Scientist: What is the target here?

Colleague: It is a FimD/PapC C-terminal domain-containing protein from Enterobacter agglomerans, possibly just one domain of it. FimD and PapC are outer-membrane ushers that help assemble pili. The binder is an antibody Fv, a VH paired with a VL. Both the structures and the verdicts on binding come from computation; nobody has measured them.

Scientist: These are the sequences, numbered straight along each chain.

Target: MPTAGAIIPVKFKIRVGAKAIITLLQPDSTKVPFGSVVRISSDSGNEGIVDNDGKVYMSGLPPEGNLTVIGKTQSLKCPYHLIKNDEAHGLNFFTAKCK

Starting binder: VH: EVQLVESGGGLVQPKGSLKLSCAASGFTSSNDAGNWVRQAPGKGLEWVARIAGELENYATYYADSVKDRFTISRDDSQSMLYLQMNNLKTEDTAMYYCVRQPVIEGEGYTIEDGFYWGQGTLVTVSA VL: DIQMTQSTSSLSASLGDRVTISCRASQDVFQALNWYQQKPDGTVKVLIYYANRLQSGVPSRFSGSGSGTDYSLTISNLEQEDIATYFCQQVFREPLTFGGGTKLEIK

Predicted complex (target, then binder):
Amino acid sequence: MPTAGAIIPVKFKIRVGAKAIITLLQPDSTKVPFGSVVRISSDSGNEGIVDNDGKVYMSGLPPEGNLTVIGKTQSLKCPYHLIKNDEAHGLNFFTAKCK
Amino acid sequence: EVQLVESGGGLVQPKGSLKLSCAASGFTSSNDAGNWVRQAPGKGLEWVARIAGELENYATYYADSVKDRFTISRDDSQSMLYLQMNNLKTEDTAMYYCVRQPVIEGEGYTIEDGFYWGQGTLVTVSA
Amino acid sequence: DIQMTQSTSSLSASLGDRVTISCRASQDVFQALNWYQQKPDGTVKVLIYYANRLQSGVPSRFSGSGSGTDYSLTISNLEQEDIATYFCQQVFREPLTFGGGTKLEIK
């Protein structure tokens, strides 16, 4: 059915934000375990997996917010704030400590 | 202005010990990483050790070639980085460089700039 | 461990030339790769950090590029002062390994 002049609402999941390699630390300052699933708290469909060095690749990061490390018994909340906004250079590198 | 100055190099016999120091200025964070890099005569660059900052509980990392013989440490109150070298071998003969990367603190820390190098200090291990 | 390979150990070029020095990692280093210049007197300076970020005070004729396992340093309009050995280093995961270096000579 042609709907010339009508706007059909389409819901897009557009991830606007920074790209980063993040080192995640547990509250005791040890690295978050290999294989842990990490979500951007404001965008639960945006996930990464922690490598064997506590690092995770994430894209679509807002300038500040929280990452959530999904645990079997409890989840960790990892606040962050991108202090140096180098989006012209692409990939950011930072360390965040979870609570 | 960032500046790194190494000291403590010299001539030492095999199985001896030596402690290198690196004085830093222009680093304001306890989370600035500290590294030692060495270059044997006529050879390439070799990473030796790294010490992380306060947020990472000053975790240390070593090249396999120096593990259990060398100890990296830091004193943030004096802006110093150290390398204690024990049980030295002739293959440890090299120019030793202090190398550090500044960070910006916030909710954690992030990279501020690239790596800064000192001028190096020479260690000669010879019988 | 991540091995870094600079397949060209020595390179000759003329003043004003554009040269490219290559560096390959044995696995993805996610652009956590630095380029250093070592002058003949042993002085080392960072030129490029994190693949493509120009260090403050370094001339814009130096540039870096690459991703994944393949990285390059490009020097445009070669000058006499560019006589040096150039090293790459991955800074993604310990041990923070260096490439073997590329010695640049001006003919």
């Amino acid at each position: 059915m042609p709907t010339a002049g009508a706007i059909i609402p389409v819901k897009f999941k557009i991830r606007v934000g920074a790209k980063a390699i993040i080192t995640l630390l547990q509250p005791d300052s040890t690295k978050v375990p290999f294989g842990s699933v990490v979500r951007i708290s404001s965008d639960s469909g945006n996930e990464g997996i922690v490598d064997n060095d506590g690092k995770v690749y994430m894209s679509g990061l807002p300038p500040e917010g929280n990452l959530t490390v999904i645990g079997k018994t409890q989840s960790l909340k990892c606040p962050y704030h991108l202090i140096k906004n180098d989006e012209a250079h692409g990939l950011n590198f930072f360390t965040a400590k979870c609570k | 202005e960032v500046q790194l100055v190494e000291s403590g190099g010299g001539l030492v016999q095999p199985k001896g010990s030596l402690k290198l120091s690196c004085a830093a200025s222009g680093f304001t964070s306890s989370n600035d990483a500290g590294n030692w890099v060495r270059q044997a005569p006529g050879k390439g660059l070799e990473w030796v050790a790294r010490i992380a900052g306060e947020l990472e509980n000053y975790a240390t990392y070593y090249a396999d070639s120096v593990k259990d013989r060398f100890t990296i440490s830091r004193d943030d109150s004096q802006s110093m980085l150290y390398l204690q070298m024990n049980n030295l071998k002739t293959e440890d003969t090299a120019m030793y460089y202090c190398v550090r990367q500044p960070v910006i603190e916030g909710e954690g820390y992030t990279i501020e700039d690239g790596f800064y190098w000192g001028q190096g200090t020479l260690v000669t291990v010879s019988a | 461990d991540i091995q870094m390979t600079q397949s060209t150990s020595s390179l000759s070029a003329s003043l004003g030339d554009r040269v490219t020095i290559s560096c390959r990692a044995s696995q993805d280093v996610f652009q956590a790769l630095n380029w250093y210049q070592q002058k003949p007197d042993g002085t080392v300076k960072v030129l490029i950090y994190y693949a493509n970020r120009l260090q403050s005070g370094v001339p814009s004729r130096f540039s870096g590029s690459g991703s994944g396992t393949d990285y390059s340093l490009t020097i445009s309009n070669l000058e006499q002062e560019d006589i040096a050995t150039y090293f790459c280093q991955q800074v993604f995961r310990e041990p923070l390994t260096f490439g073997g270096g590329t010695k640049l000579e001006i003919k």

Scientist: What does the site look like?

Colleague: It is mostly strand, with some loop and a little helix. Target Ile21, Leu25, Tyr57, Phe93 and Phe94 offer greasy surface. Around them sit acids (Asp51, Asp53, Asp86) and lysines (Lys31, Lys55, Lys97). The starting binder is our first template.

Scientist: The opening trial pairs VH p.Asp113Glu/VL p.Phe92Trp. Asp113, in CDR-H3, only grazes target Lys84, while Phe92, in CDR-L3, lies against target Lys55. What's the predicted binding verdict on the pair?

Colleague: Indifferent: no real change is expected, so the template stays. Glu113 finds no lasting partner on the target. Trp92 keeps Lys55 and adds Ile21. Both swaps are conservative, which may be why little happens, though two small effects could also cancel.

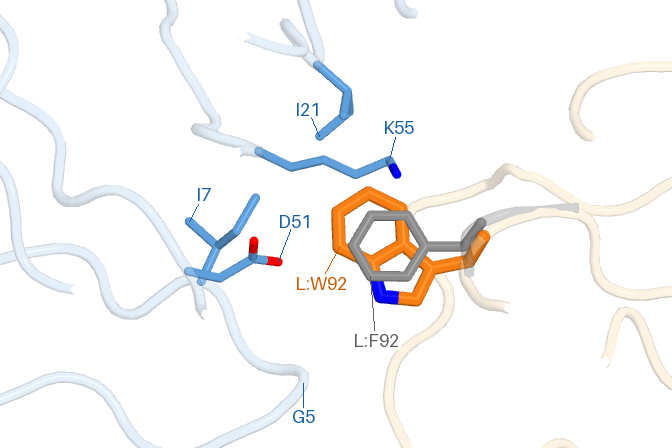
Close-up of VL p.Phe92Trp, with the old side chain gray, the new one orange, and target residues Gly5, Ile7, Ile21, Asp51 and Lys55 blue. Dashes in these pictures mark polar contacts in a single prediction; only those that persist from model to model count as bonds in the text.

Scientist: Now VH p.Asp113Arg alone, at that same CDR-H3 position beside Lys84. Is predicted binding gained or reduced?

Colleague: Gained, and by a large margin. Arg113 forms a salt bridge with target Asp86 and rests on Ile83. The likely reason is charge: a positive side chain suits an acidic neighbor, where the old aspartate did not. Arg113 joins the template.

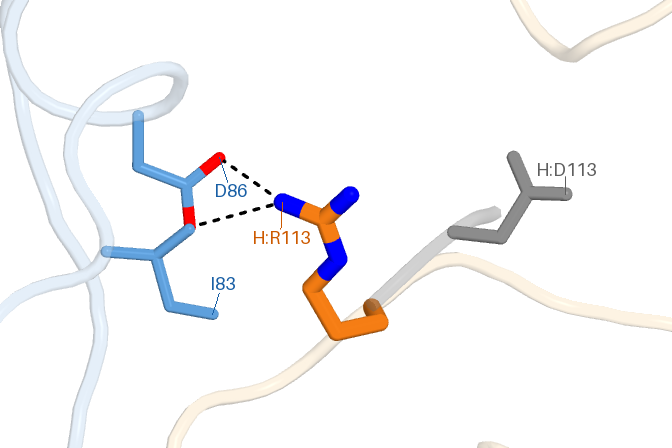
Close-up of VH p.Asp113Arg, with target residues Ile83 and Asp86.

Scientist: Next is VH p.Glu56Ser/p.Arg113Lys. Glu56, in CDR-H2, packs against target Leu25, and Arg113 has the contacts you just described. Is this binder predicted to be a worse binder than the template?

Colleague: Yes, it is predicted to bind worse, so neither swap is kept. Ser56 makes only slight contact with Leu25, Ser29 and Thr95. Lys113 pairs with target Glu87 instead of Asp86, and VL Arg53 shifts its salt bridge the same way. The smaller serine probably covers less surface, but the trial can't say which swap does the harm.

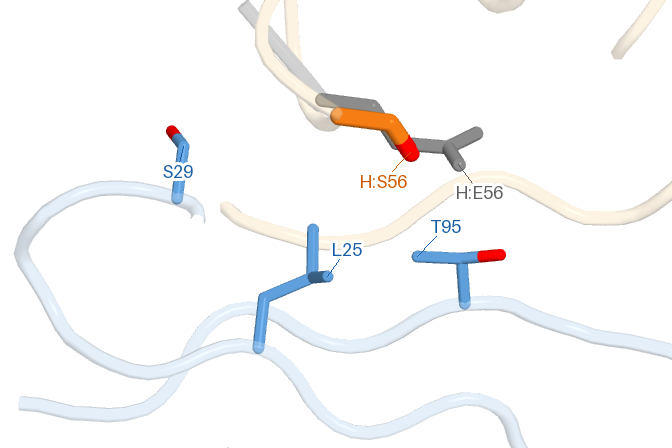
Close-up of VH p.Glu56Ser, with target residues Leu25, Ser29 and Thr95.

Scientist: Position 56 again, this time in VH p.Glu56Gln/VL p.Phe30Trp. Glu56 still packs on Leu25, and Phe30, in CDR-L1, packs on target Ile21. Any predicted binding penalty?

Colleague: None; the pair is a plain bonus in the predictions, and both swaps enter the template. Gln56 keeps Leu25. Trp30 holds Ile21 and reaches Tyr57 as well. Its larger aromatic surface may help, but the gain belongs to the pair until something separates them.

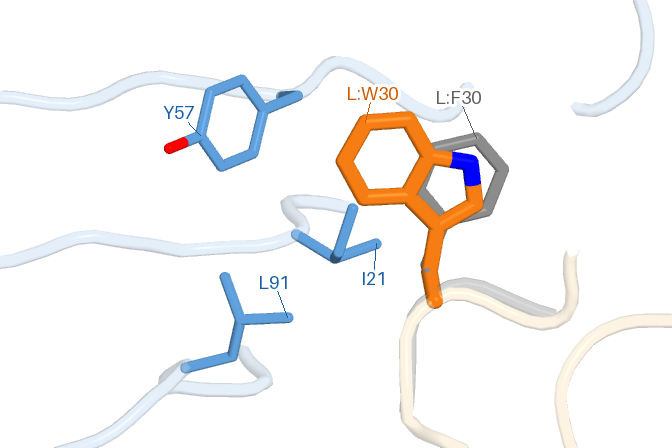
Close-up of VL p.Phe30Trp, with target residues Ile21, Tyr57 and Leu91.

Scientist: Then VH p.Leu55Gly, in CDR-H2. Leu55 packs on target Leu25, Thr95 and Lys97, and its backbone hydrogen-bonds to Ser29. Sort it into one of three predicted bins: stronger binder, weaker binder, or no change.

Colleague: Weaker binder, by a large predicted margin, so Leu55 stays. Gly55 keeps the backbone hydrogen bond to Ser29 but loses all three packing contacts. The missing greasy side chain is the likely cause.

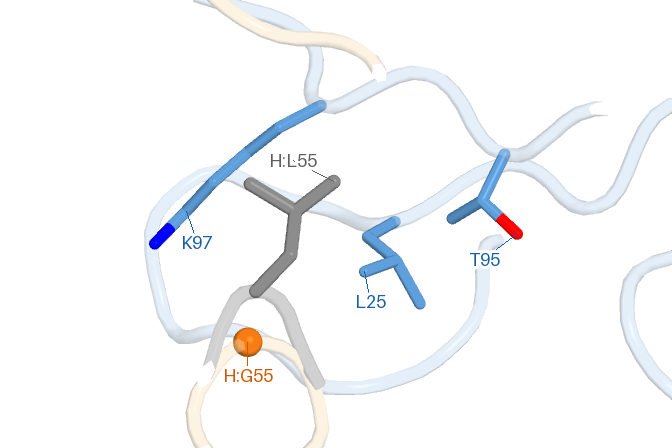
Close-up of VH p.Leu55Gly, with target residues Leu25, Thr95 and Lys97.

Scientist: Here is another pair, VH p.Glu112Gln/VL p.Arg53Lys. Glu112, in CDR-H3, packs on target Phe93 and bonds to it backbone to backbone. Arg53, in CDR-L2, has a salt bridge with Asp86 and a side-chain hydrogen bond to the backbone of Leu91. We are deciding which designs to keep, so should this variant be expected to bind worse than the template?

Colleague: Yes, worse than the template, according to the predictions, and both swaps are dropped. Gln112 keeps its contacts and adds hydrogen bonds to Thr95 and the backbone of Phe94. Lys53 keeps Leu91 but loses the salt bridge with Asp86. That loss is the likelier culprit, though the two swaps aren't separated.

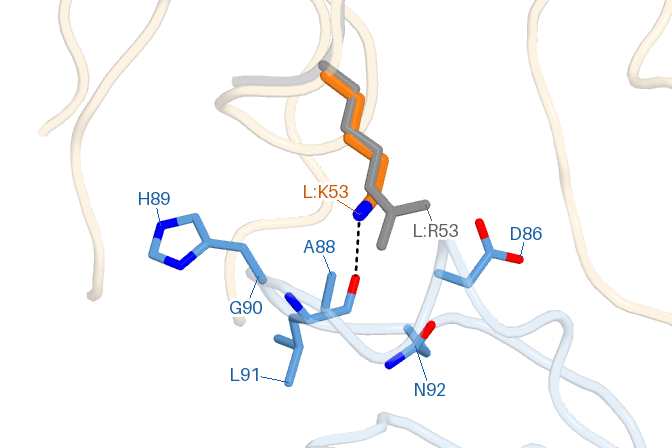
Close-up of VL p.Arg53Lys, with target residues Asp86, Ala88, His89, Gly90, Leu91 and Asn92.

Scientist: VL p.Trp30Leu is a single swap in CDR-L1, where Trp30 covers target Ile21 and Tyr57. What's the predicted verdict?

Colleague: Unfavorable: weaker binding is expected, and Trp30 stays. Leu30 still touches Ile21 but no longer reaches Tyr57. A smaller side chain without a ring probably covers too little here.

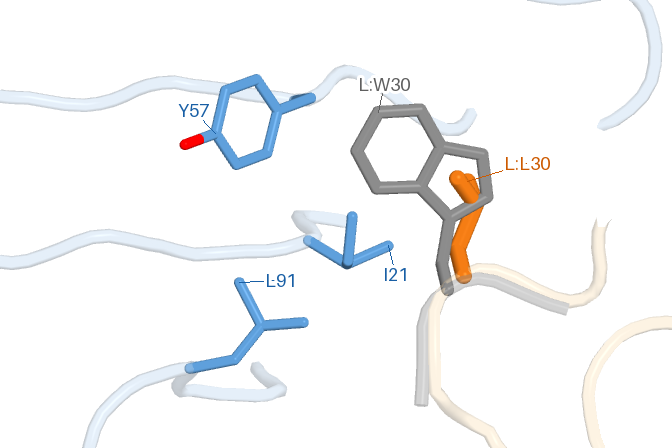
Close-up of VL p.Trp30Leu, with target residues Ile21, Tyr57 and Leu91.

Scientist: Now two swaps in CDR-H3, VH p.Tyr109Leu/p.Arg113Glu. Tyr109 packs on target Tyr80, His81 and Ala96, and Arg113 holds Asp86 and touches Ile83. Is predicted binding gained or reduced?

Colleague: Reduced, and heavily, so the template is unchanged. Leu109 keeps Tyr109's three neighbors and adds Phe94. Glu113 merely brushes Lys84, and the salt bridge is gone. Putting an acid back near Asp86 plausibly hurts, but Leu109 may share the blame.

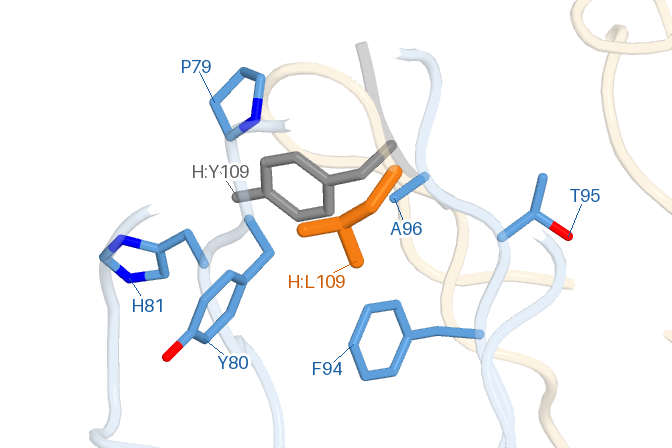
Close-up of VH p.Tyr109Leu, with target residues Pro79, Tyr80, His81, Phe94, Thr95 and Ala96.

Scientist: Back to CDR-L2 with VL p.Arg53Ser. Arg53 still pairs with Asp86 and hydrogen-bonds to the backbone of Leu91. Is this a worse binder than the template, as predicted?

Colleague: Yes, it is modelled as binding worse, and Arg53 remains. Ser53 has no stable contact with the target, and VL Arg93 also loses its salt bridge with Asp53. Serine is short and uncharged, so it probably can't replace what arginine does beside Asp86.

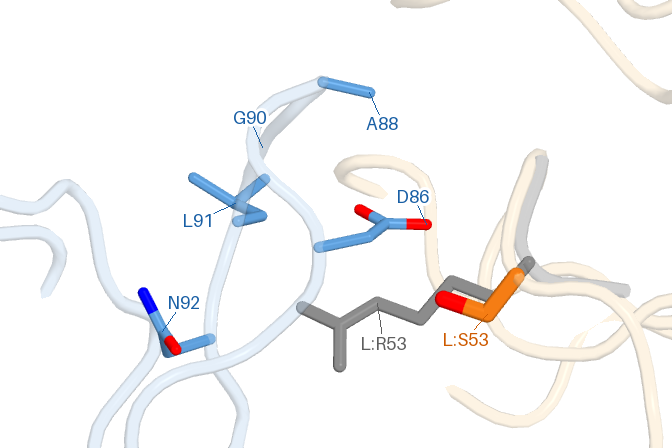
Close-up of VL p.Arg53Ser, with target residues Asp86, Ala88, Gly90, Leu91 and Asn92.

Scientist: Leu109 returns in another pair, VH p.Tyr109Leu/VL p.Phe92Tyr. Tyr109 packs on Tyr80, His81 and Ala96, and Phe92 on Lys55. Any predicted binding penalty?

Colleague: Yes, a large one, and neither swap is carried forward. Leu109 again keeps the old neighbors and gains Phe94. Tyr92 stays on Lys55, with a backbone hydrogen bond there and a new hydrogen bond to Asp51. The contacts alone don't explain so big a drop. Leu109 appears in both poor pairs, so the lost aromatic ring is a suspect, not a proven cause.

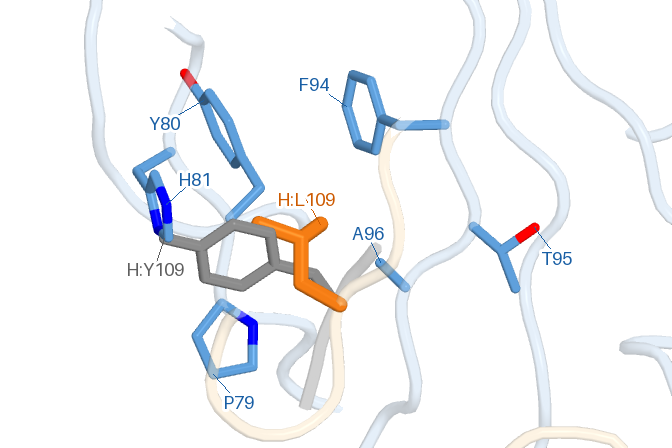
Close-up of VH p.Tyr109Leu, from the pair with VL p.Phe92Tyr, with target residues Pro79, Tyr80, His81, Phe94, Thr95 and Ala96.

Scientist: VH p.Gln56Trp puts a large ring in CDR-H2, where Gln56 packs on Leu25. Which predicted bin: stronger binder, weaker binder, or no change?

Colleague: Weaker binder, with a large predicted loss, so Gln56 stays. Trp56 still packs on Leu25 and even adds Thr95, so the listed contacts don't account for the result. Its bulk may simply suit this spot poorly.

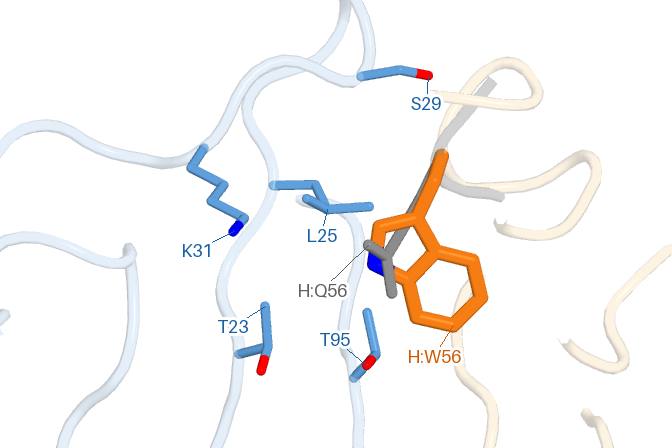
Close-up of VH p.Gln56Trp, with target residues Thr23, Leu25, Ser29, Lys31 and Thr95.

Scientist: In CDR-L2, VL p.Tyr50Met replaces a tyrosine that packs on target Phe93. Since we're deciding what to keep, should this variant be expected to bind worse than the template?

Colleague: No, it should bind better, on the predictions, and Met50 joins the template. It still packs on Phe93. Nearby, VL Trp30 gains Leu91, while VH Arg113 gives up its contact with Ile83. Methionine is greasy and lacks tyrosine's polar hydroxyl, which may suit Phe93, but the contacts explain the gain only weakly.

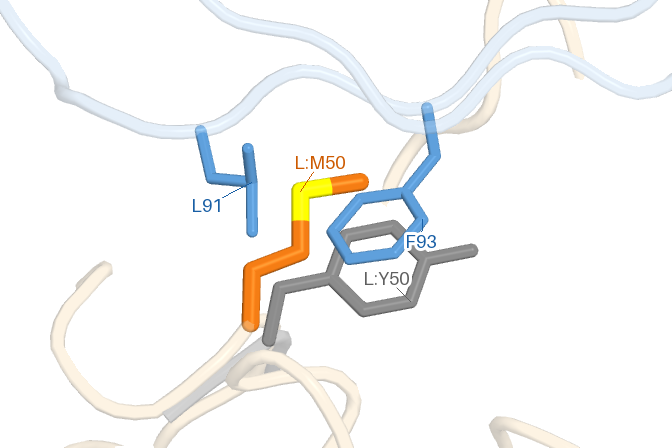
Close-up of VL p.Tyr50Met, with target residues Leu91 and Phe93.

Scientist: VH p.Tyr109Thr tests position 109 by itself. Tyr109 packs on Tyr80, His81 and Ala96, and its side chain hydrogen-bonds to the backbone of His81. What's the predicted verdict?

Colleague: Unfavorable: weaker binding is expected, so Tyr109 stays. Thr109 hydrogen-bonds to the backbone of Pro79 and packs on Tyr80 and Phe94, but loses His81 and Ala96. Threonine is smaller and has no ring, a likely reason for the loss.

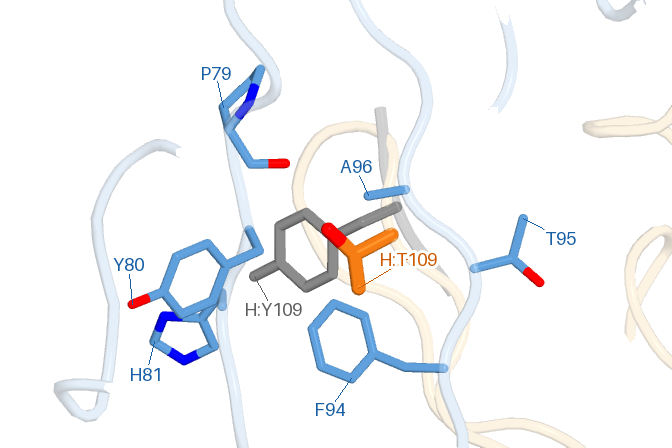
Close-up of VH p.Tyr109Thr, with target residues Pro79, Tyr80, His81, Phe94, Thr95 and Ala96.

Scientist: Earlier in CDR-H3, VH p.Ile104Tyr changes a residue that packs on target Ile83. Is predicted binding gained or reduced?

Colleague: Reduced, so Ile104 stays. Tyr104 still packs on Ile83, and no other contact changes, so the contacts give no explanation. Tyrosine's added size and polarity may not suit a greasy neighbor.

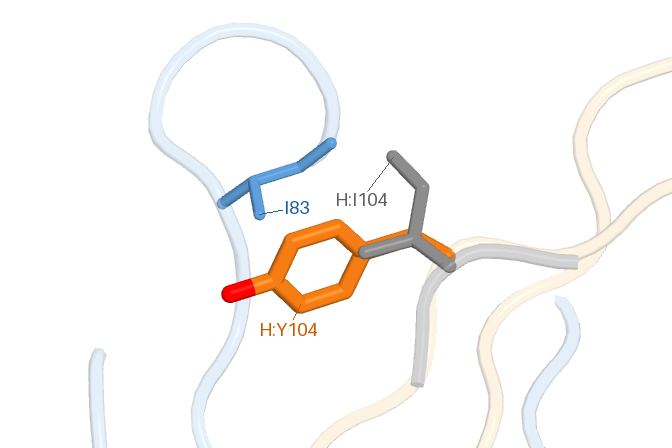
Close-up of VH p.Ile104Tyr, with target residue Ile83.

Scientist: VL p.Phe92Ile revisits CDR-L3, where Phe92 packs on Lys55. Does the model make this a worse binder than the template?

Colleague: No, it is predicted to bind about the same, so the template keeps Phe92. Ile92 packs on Lys55 too. Both side chains are greasy and cover the same lysine, so a ring doesn't seem essential here.

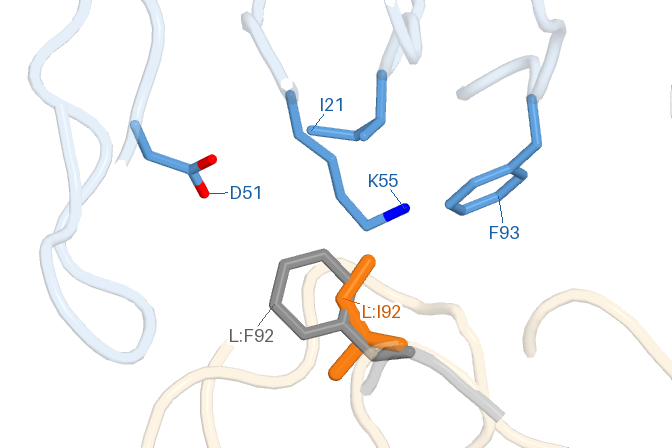
Close-up of VL p.Phe92Ile, with target residues Ile21, Asp51, Lys55 and Phe93.

Scientist: VH p.Gly108Ser adds a small side chain in CDR-H3. Gly108 makes a backbone-to-backbone hydrogen bond with target Lys97. Any predicted binding penalty?

Colleague: Yes, a large one, and Gly108 stays. Ser108 keeps that hydrogen bond, but contacts are lost elsewhere: VH Ile111 with Ile83, VL Trp30 with Leu91, and VL Arg53 with Asp86. Even a small side chain may be too much at this point in the loop.

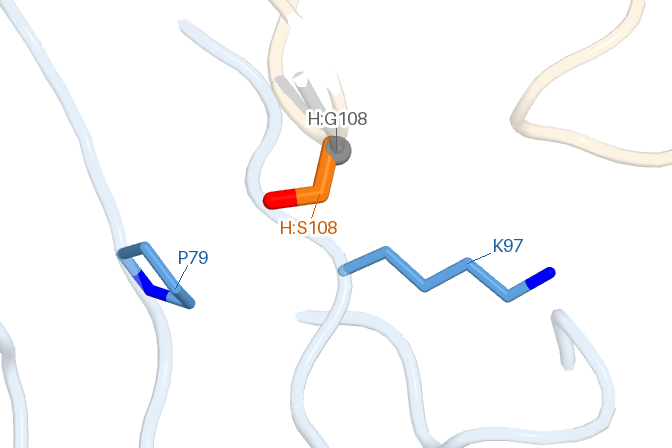
Close-up of VH p.Gly108Ser, with target residues Pro79 and Lys97.

Scientist: And VL p.Ala32Tyr, in CDR-L1, where Ala32 packs on Phe93. Stronger binder, weaker binder, or no change, as predicted?

Colleague: Weaker binder, again by a large predicted margin, so Ala32 stays. Tyr32 touches Ile21, Lys55 and Phe93, more than alanine did. Yet VL Trp30 loses Leu91, VH Leu55 loses Thr95, and VL Arg93 loses its salt bridge with Asp53. The added bulk probably disturbs its neighbors.

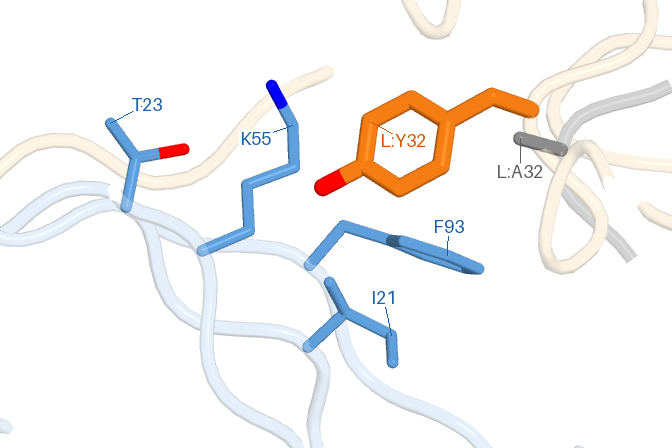
Close-up of VL p.Ala32Tyr, with target residues Ile21, Thr23, Lys55 and Phe93.

Scientist: So which design ends up best?

Colleague: The template from the Tyr50Met trial. It carries VH p.Glu56Gln/p.Asp113Arg and VL p.Phe30Trp/p.Tyr50Met, and is predicted to bind far better than the starting binder.

Final binder: VH: EVQLVESGGGLVQPKGSLKLSCAASGFTSSNDAGNWVRQAPGKGLEWVARIAGELQNYATYYADSVKDRFTISRDDSQSMLYLQMNNLKTEDTAMYYCVRQPVIEGEGYTIERGFYWGQGTLVTVSA VL: DIQMTQSTSSLSASLGDRVTISCRASQDVWQALNWYQQKPDGTVKVLIYMANRLQSGVPSRFSGSGSGTDYSLTISNLEQEDIATYFCQQVFREPLTFGGGTKLEIK

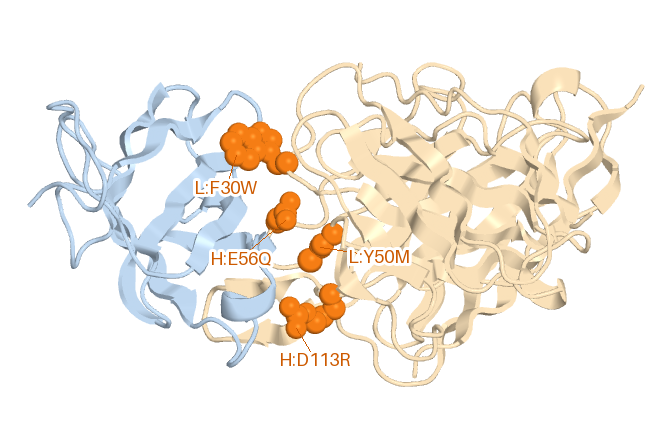
The whole final complex, target pale blue and binder pale orange, with the side chains that differ from the start as orange spheres.

Scientist: What does this target want from a binder?

Colleague: The predictions favor positive charge facing Asp86. Arginine at VH 113 gives the clearest gain, and VL Arg53 reaches the same acid. Serine there is predicted to be weaker; lysine was tried at each position only within a losing pair, so its own effect is unsettled. Avoid an acid at VH 113.

They also favor greasy cover over the strands: leucine at VH 55 against Leu25, tryptophan at VL 30 over Ile21 and Tyr57, isoleucine at VH 104 by Ile83, and methionine at VL 50 on Phe93. VH 109 wants its tyrosine near Tyr80 and His81. Threonine alone is predicted to weaken binding, and leucine fell short in both its pairs.

Space matters just as much. Keep VH 108 as glycine and VL 32 as alanine, and keep tryptophan out of VH 56, where glutamine serves well, though its own share of the gain is unproven. VL 92 is more forgiving: phenylalanine and isoleucine are predicted to be about equal. And more contacts don't guarantee a better prediction, as Trp56 and Tyr32 both show.